Biochemist: A tryptophan sits among the strands at this site on our target, an IDEAL domain-containing protein from Bacillaceae. The binder is a 116-residue nanobody, and both chains are numbered sequentially, without an antibody scheme.

Target: MYKNGFARSQMARSMSRETFLKYVATTIERQLQEWNASYAVVVLKLTDYHVWVNGTEEYYELSVAVDELEQLQKSSPYALDRHIWRLLQNQGLSIEKGYGDYIEFVMQ

Starting nanobody: QLQLVESGGGLVQAGGSMRLSCAASGSIAHSTMGWHRQAPGKQRELVAAILGDKIAYDDSVKGRFTISRDNTKNTVYLQMNSLKVEDTAVYYCARIQTATQPEEYWGQGTQVTVSS

Structure prediction before any mutation:
Amino acid sequence: MYKNGFARSQMARSMSRETFLKYVATTIERQLQEWNASYAVVVLKLTDYHVWVNGTEEYYELSVAVDELEQLQKSSPYALDRHIWRLLQNQGLSIEKGYGDYIEFVMQ
Amino acid sequence: QLQLVESGGGLVQAGGSMRLSCAASGSIAHSTMGWHRQAPGKQRELVAAILGDKIAYDDSVKGRFTISRDNTKNTVYLQMNSLKVEDTAVYYCARIQTATQPEEYWGQGTQVTVSS
Repeated sequence: MYKNGFARSQMARSMSRETFLKYVATTIERQLQEWNASYAVVVLKLTDYHVWVNGTEEYYELSVAVDELEQLQKSSPYALDRHIWRLLQNQGLSIEKGYGDYIEFVMQ
Repeated sequence: QLQLVESGGGLVQAGGSMRLSCAASGSIAHSTMGWHRQAPGKQRELVAAILGDKIAYDDSVKGRFTISRDNTKNTVYLQMNSLKVEDTAVYYCARIQTATQPEEYWGQGTQVTVSS
């Protein structure tokens, strides 16, 4: 658990904000696909970063401003993950247990 | 292997309109498709994206550009209205990657030149 947080912190320090967001989005997509393989997560770089989350019957959209992304990337190892998961949860996405400790750790 | 071919570019007067087409060699019905542009000396930038009925635009083109698709023709369109000199660029059609569709595919680009 400490090693996972340390590794994520090193990625956050070394990656550009766009690369880090894409890495986190891919992590989220893989977790979603454990629950339903049809999920896809798309990152769009416009004025703000847009994240589309599409399932078979569900669609979620959120955005992250550039300065917000920078703050989350500098905050804690999973702050960006948690932010995105909370936004999805607030829109009605059901959060279940995943493989390993990822969801438990990220969601608290 | 998906092939994307853009067409419809050319020279147009400021204030005018132009429609770009992107013909795909296979189905794009479940793909996220985007139009990007690259002005001289600038990086390639996303202009508009579409997935099913979900659409997003860059702020610089909102209200002027419309992305659409025809899945029976495997074609994506970009209707460009109220064109400005600043819209001058090579426009590229692309399939945007996800984990389930990890390969990006790009067309060759079509030049749009807006004269003052």

Structural biologist: All the structures and binding effects we discuss are computed predictions, and none is an experimental measurement. That tryptophan is the target's W52. At the start it meets the binder's T32 in CDR1 and A49, L51, K54 and A56 in CDR2, while CDR3 reaches target L44 on a strand and E29 on a helix.

Biochemist: Tell me whether A49L improves the binder's affinity.

Structural biologist: No, predicted affinity drops sharply. The binder's alanine lies against target L44 and W52, and with leucine there the nanobody cannot be placed reliably. I infer that the space is too tight for a larger side chain. The starting design remains the current lead.

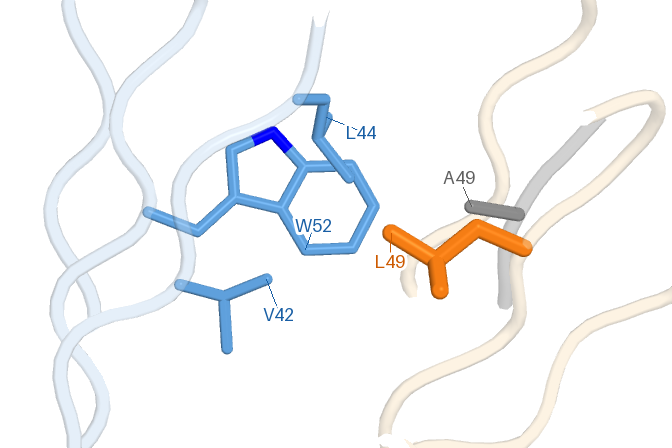
A49L beside target V42, L44 and W52, with the old side chain gray, the new one orange and target residues blue. Each close-up shows one of several predicted models, with close polar atoms joined by dashes; the text follows the consensus of the predictions, so the two can differ.

Biochemist: Rate Y57L as a change to binding.

Structural biologist: Neutral, by the prediction. Tyrosine and leucine at this CDR2 position both just graze target L46. Hydrogen bonding to target T47 shifts from binder D59 to D58, and the binder's own L46 picks up target K45, with no net benefit. Tyrosine stays.

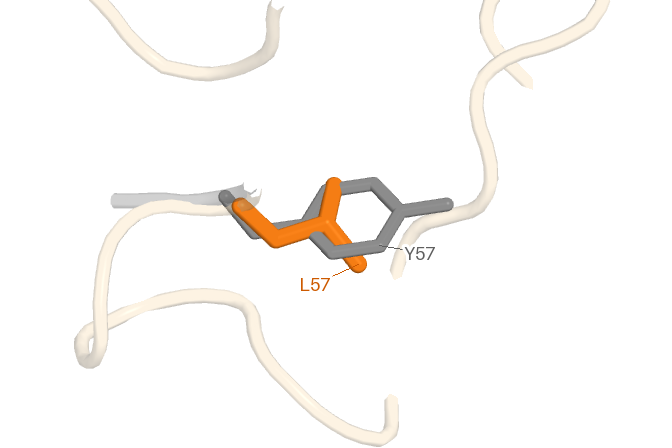
Y57L, with no target residue close enough to be drawn.

Biochemist: Would K54L be a step backward?

Structural biologist: No, a large step forward in predicted binding. The CDR2 lysine rests on target W52 and Y59. Leucine keeps both and adds target E61, while binder D59 gains a backbone hydrogen bond to target T47. A nonpolar side chain plausibly covers those aromatic rings without the cost of drawing a charge out of water. This mutant becomes the current lead.

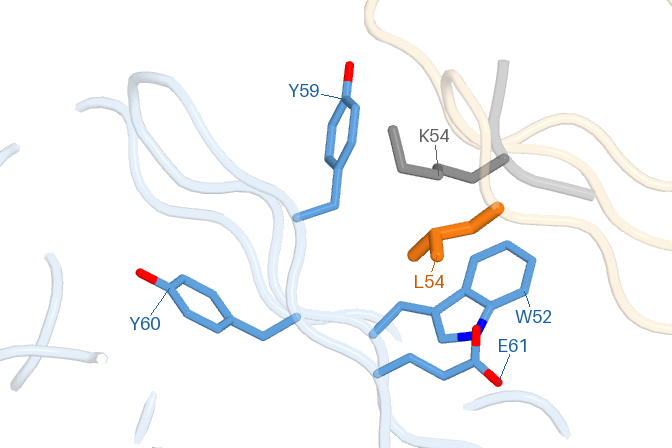
K54L with target W52, Y59, Y60 and E61.

Biochemist: Does the A56W mutant gain or lose affinity against the current lead?

Structural biologist: It loses a great deal of predicted affinity, so alanine stays. Tryptophan keeps this CDR2 position's contact with target W52 and adds target L46. However, the binder's framework L46 comes away from target L44 and L46, and binder A49 leaves target L44. The bulky ring seems to prop the surfaces apart.

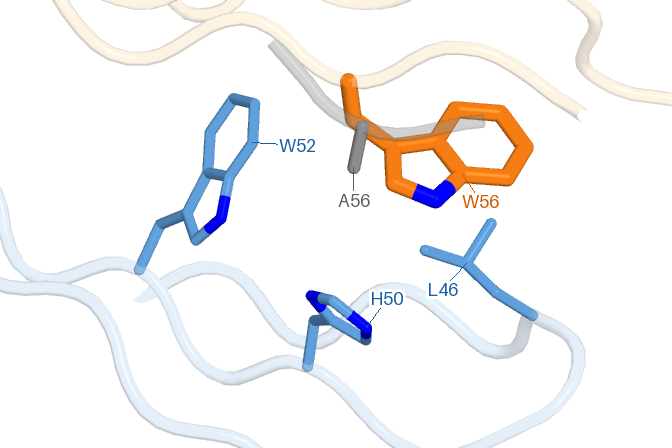
A56W with target L46, H50 and W52.

Biochemist: Does I96F improve affinity?

Structural biologist: No, computed affinity is steady. The CDR3 isoleucine sits against target L44, and phenylalanine extends to V42 as well. Meanwhile binder D59 loses its backbone hydrogen bond to target T47, and binder T100 leaves target T26. The gain and losses may cancel, and the mutation is not kept.

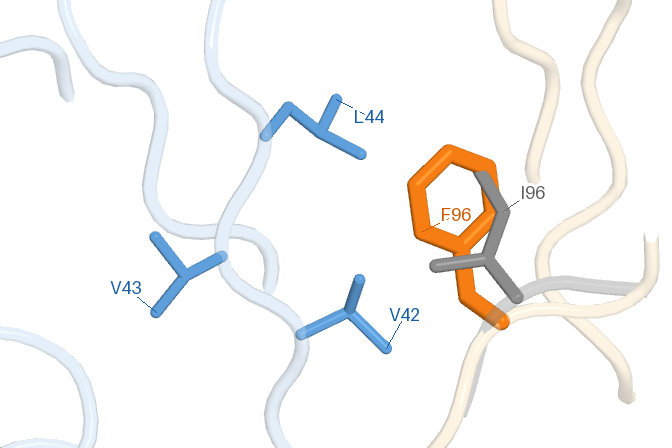
I96F with target V42, V43 and L44.

Biochemist: How would you rate S31D?

Structural biologist: Most likely neutral for modelled binding. Neither serine nor aspartate at this CDR1 position makes a lasting contact with the target, so the added charge probably stays in water. The current lead is unchanged.

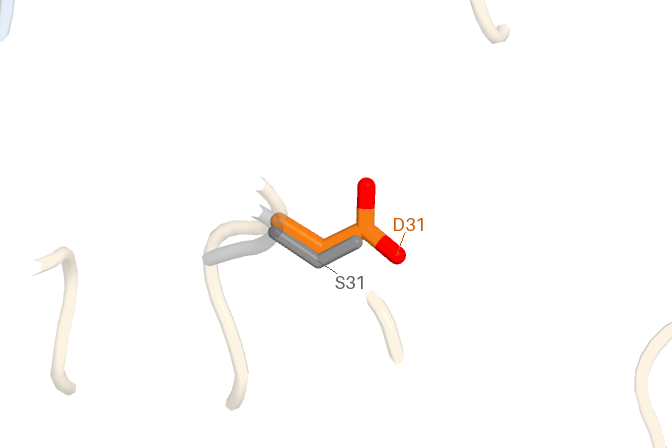
S31D, with no target residue near enough to show.

Biochemist: Would Q101H set the binder back?

Structural biologist: No, the prediction is more like standing still. The CDR3 glutamine only brushes target E29, and histidine finds no consistent partner. Such a marginal contact appears to be worth little. Glutamine stays.

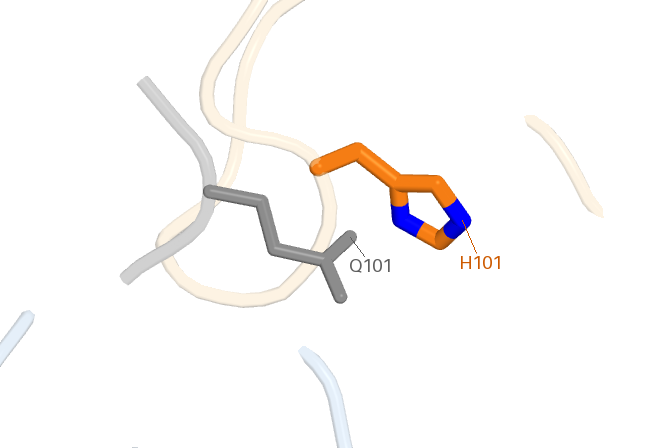
Q101H, with no target residue within drawing range.

Biochemist: Explain whether L51S gains or loses affinity.

Structural biologist: It loses affinity in the model and is set aside. In the current lead, this CDR2 leucine lies against target W52, N54 and Y59. Serine keeps W52 and hydrogen-bonds to N54, but gives up Y59, and binder D59 loses its backbone hydrogen bond to target T47. A hydroxyl may be poorly suited to this largely aromatic patch, even when it finds a partner.

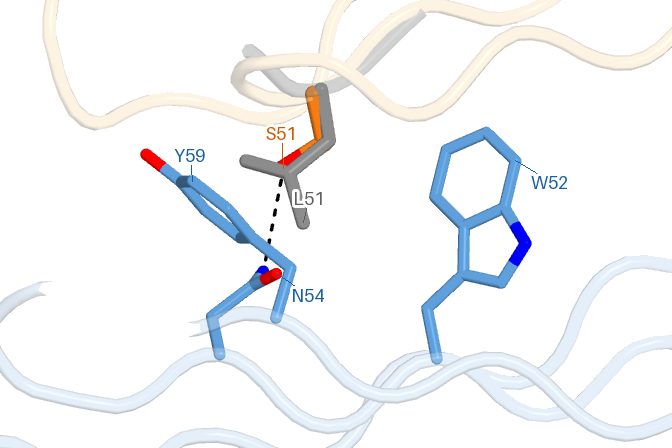
L51S with target W52, N54 and Y59.

Biochemist: Tell me whether A49G improves affinity.

Structural biologist: No, predicted affinity holds level. Glycine gives up alanine's contact with target L44 and only skims W52. Binder A56 gains target H50, while binder T100 loses target T26. Taken with A49L, this suggests that position 49 mainly needs to be small. The current lead keeps alanine.

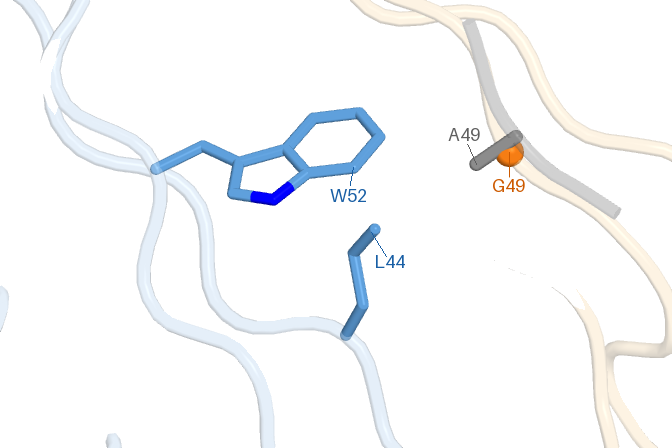
A49G with target L44 and W52.

Biochemist: Rate L51P for its effect on binding.

Structural biologist: Very harmful, according to the prediction. Leucine's contacts with target W52, N54 and Y59 give way to a complex with no dependable arrangement. Proline restricts the backbone and removes an amide hydrogen, so it may distort this stretch of CDR2, though there are no reliable contacts to confirm that. Leucine stays.

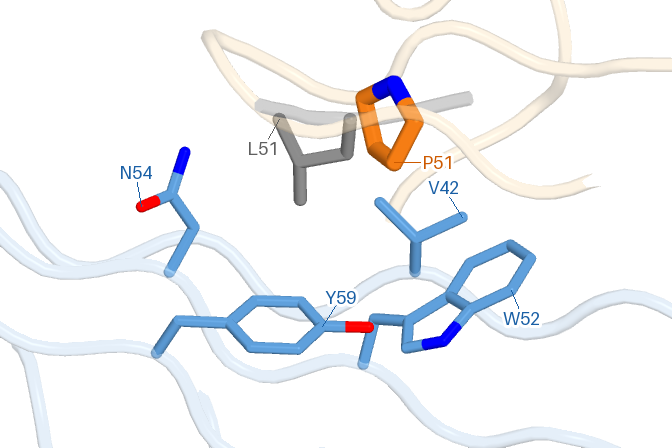
L51P with target V42, W52, N54 and Y59.

Biochemist: Would T32V be a step backward?

Structural biologist: Yes, predicted binding worsens, so threonine stays. This CDR1 threonine touches both V42 and W52 on the target, whereas valine keeps only V42. CDR3 loosens too: binder T98 leaves target A40, and binder A99 loses target A25 and its backbone hydrogen bond to target T26. Since the two side chains are similar in shape, the hydroxyl may help position the loops.

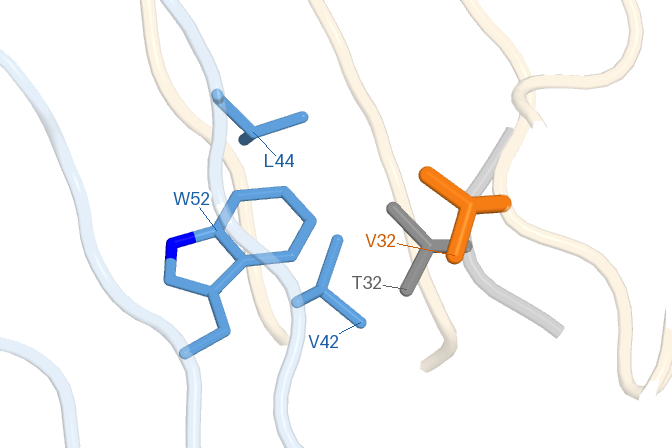
T32V with target V42, L44 and W52.

Biochemist: Does I96L gain or lose against the current lead?

Structural biologist: Neither; computed affinity is conserved. Isoleucine rests on target L44, while leucine makes only glancing contact with V42 and L44. Together with the phenylalanine mutant, that suggests some freedom in hydrophobic shape here. Isoleucine is retained.

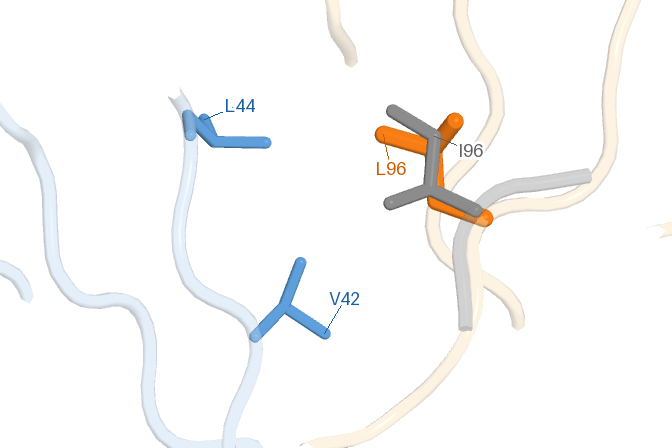
I96L with target V42 and L44.

Biochemist: Does D53P improve affinity?

Structural biologist: Yes, predicted affinity improves. The CDR2 aspartate hardly reaches target Y59, whereas proline settles against it, although binder A99 loses its packing against target T26. Proline rings often sit well on aromatic faces, and this one may also steady the loop. The current lead is now K54L+D53P.

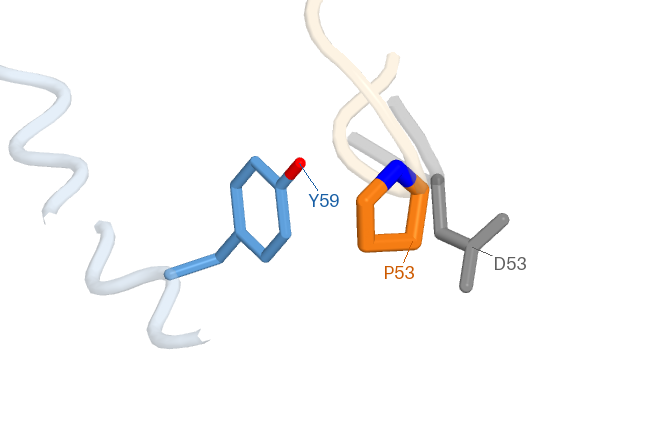
D53P with target Y59.

Biochemist: How do you rate L54R?

Structural biologist: Harmful to modelled binding, most likely. Arginine keeps leucine's contacts with target W52, Y59 and E61, and adds Y60, a hydrogen bond to the Y59 backbone and a salt bridge with E61. Binder A99 and T100 also gain target T26 and R30, respectively. Those additions do not explain a loss. Since lysine also trails leucine, I suspect that partly burying a positive charge costs more than the new interactions repay. Leucine stays.

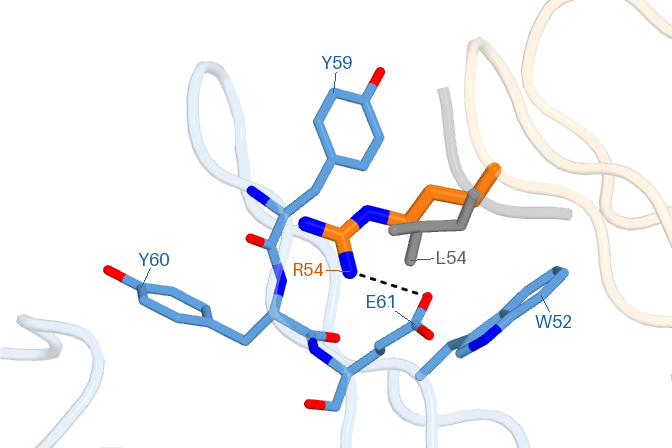
L54R with target W52, Y59, Y60 and E61.

Biochemist: Would I55Y be a step backward?

Structural biologist: No, expected binding stays about where it is. Isoleucine and tyrosine both sit at the fringe of target W52, so the larger ring apparently adds little at this CDR2 position. Binder A99 regains target T26, but the mutation is not carried forward.

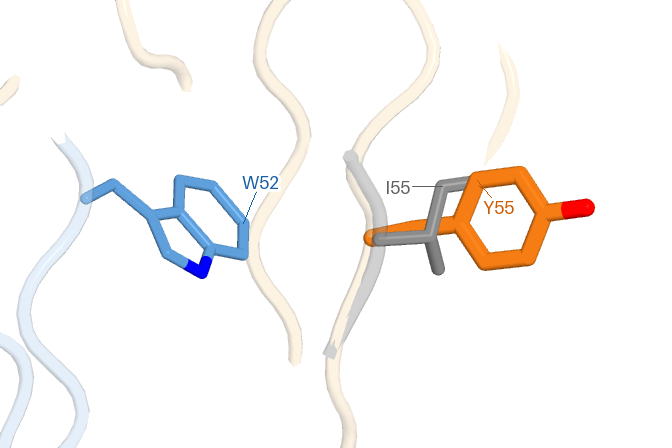
I55Y with target W52.

Biochemist: Explain whether the Q97G mutant gains or loses affinity.

Structural biologist: It gains predicted affinity. This CDR3 position scarcely meets target V42 before or after, so its own contacts offer no explanation. Binder A99 regains target T26, but that also happens with I55Y, to no benefit. Glycine might let the loop adopt a less strained shape. The current lead becomes K54L+D53P+Q97G.

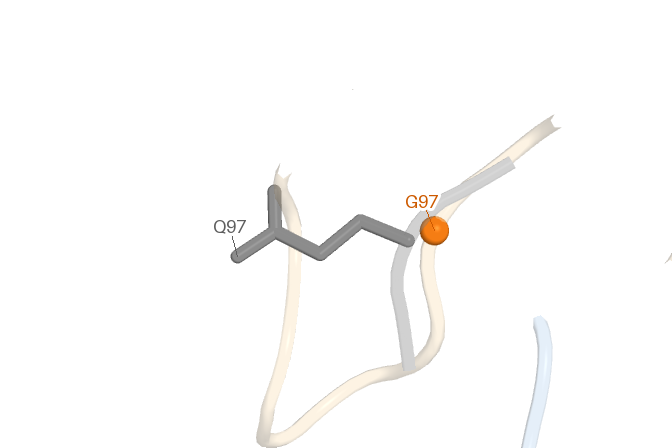
Q97G, with no target residue close enough to appear.

Biochemist: Tell me whether D58Y improves affinity.

Structural biologist: No, modelled affinity is steady. The CDR2 aspartate hydrogen-bonds to both the backbone and side chain of target T47. Tyrosine instead leans on L46 and T47 in that target loop, apparently an even trade of polar bonds for packing. Aspartate stays.

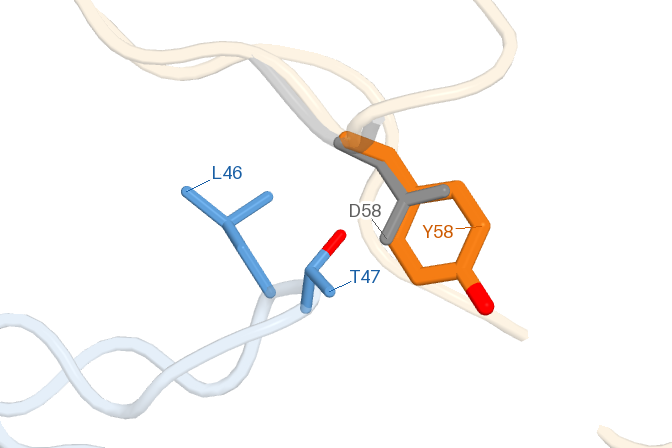
D58Y with target L46 and T47.

Biochemist: Rate L51G as a change to binding.

Structural biologist: Probably neutral, on the prediction. Leucine now rests on target W52 and N54, while glycine only grazes W52 and Y59, and binder T100 gains target R30. The contacts do not readily explain this tolerance. It cautions against blaming the serine result on lost bulk alone, though the current lead has changed since that comparison. Leucine is retained.

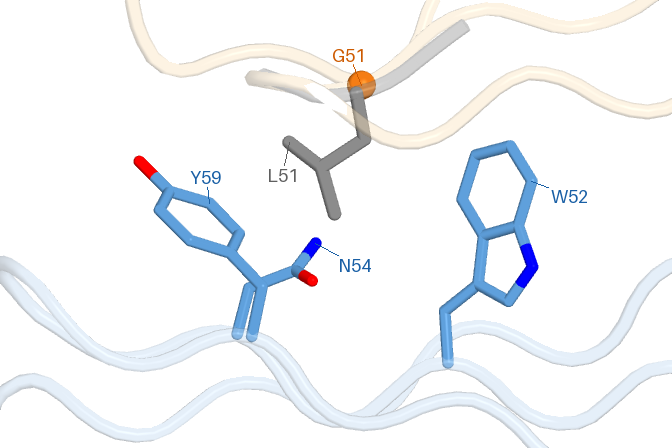
L51G with target W52, N54 and Y59.

Biochemist: Which design comes out best overall?

Structural biologist: K54L+D53P+Q97G. Its predicted binding is far better than the starting nanobody's, and its interface is modelled with confidence.

Final nanobody: QLQLVESGGGLVQAGGSMRLSCAASGSIAHSTMGWHRQAPGKQRELVAAILGPLIAYDDSVKGRFTISRDNTKNTVYLQMNSLKVEDTAVYYCARIGTATQPEEYWGQGTQVTVSS

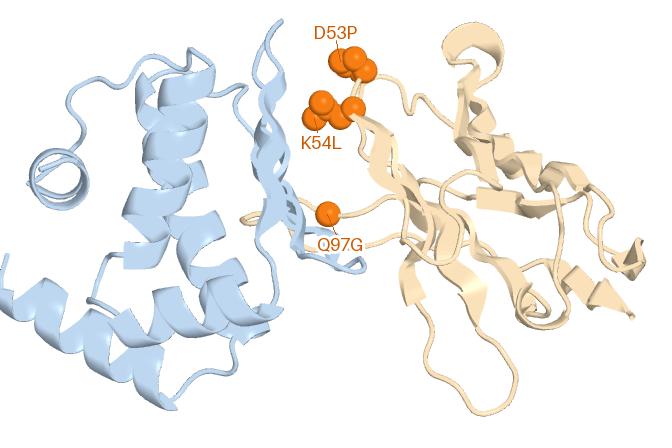
The whole final complex, with the target pale blue, the binder pale orange and the side chains that differ from the start as orange spheres.

Biochemist: So what does this target want from a binder?

Structural biologist: The predictions favor close, mostly nonpolar cover over the target's strands, especially L44, W52 and Y59. Binder T32, A49, L51, L54 and A56 surround the tryptophan, with P53 against the tyrosine and binder L46 and I96 against the leucine. Binder D58 and D59 hold the target loop at T47, while T98, A99 and T100 in CDR3 engage target A40, V41 and the helix around T26 and E29.

On the binder, they favor leucine over either lysine or arginine at 54, proline at 53, glycine at 97 and threonine over valine at 32. Positions 49 and 56 fare best small, while 96 accepts several hydrophobic shapes and 58 either aspartate or tyrosine. The mutations at 31, 55, 57 and 101 make little difference. What they argue against is bulk at 49 or 56, serine or proline at 51, and a positive charge at 54, even one that forms a salt bridge.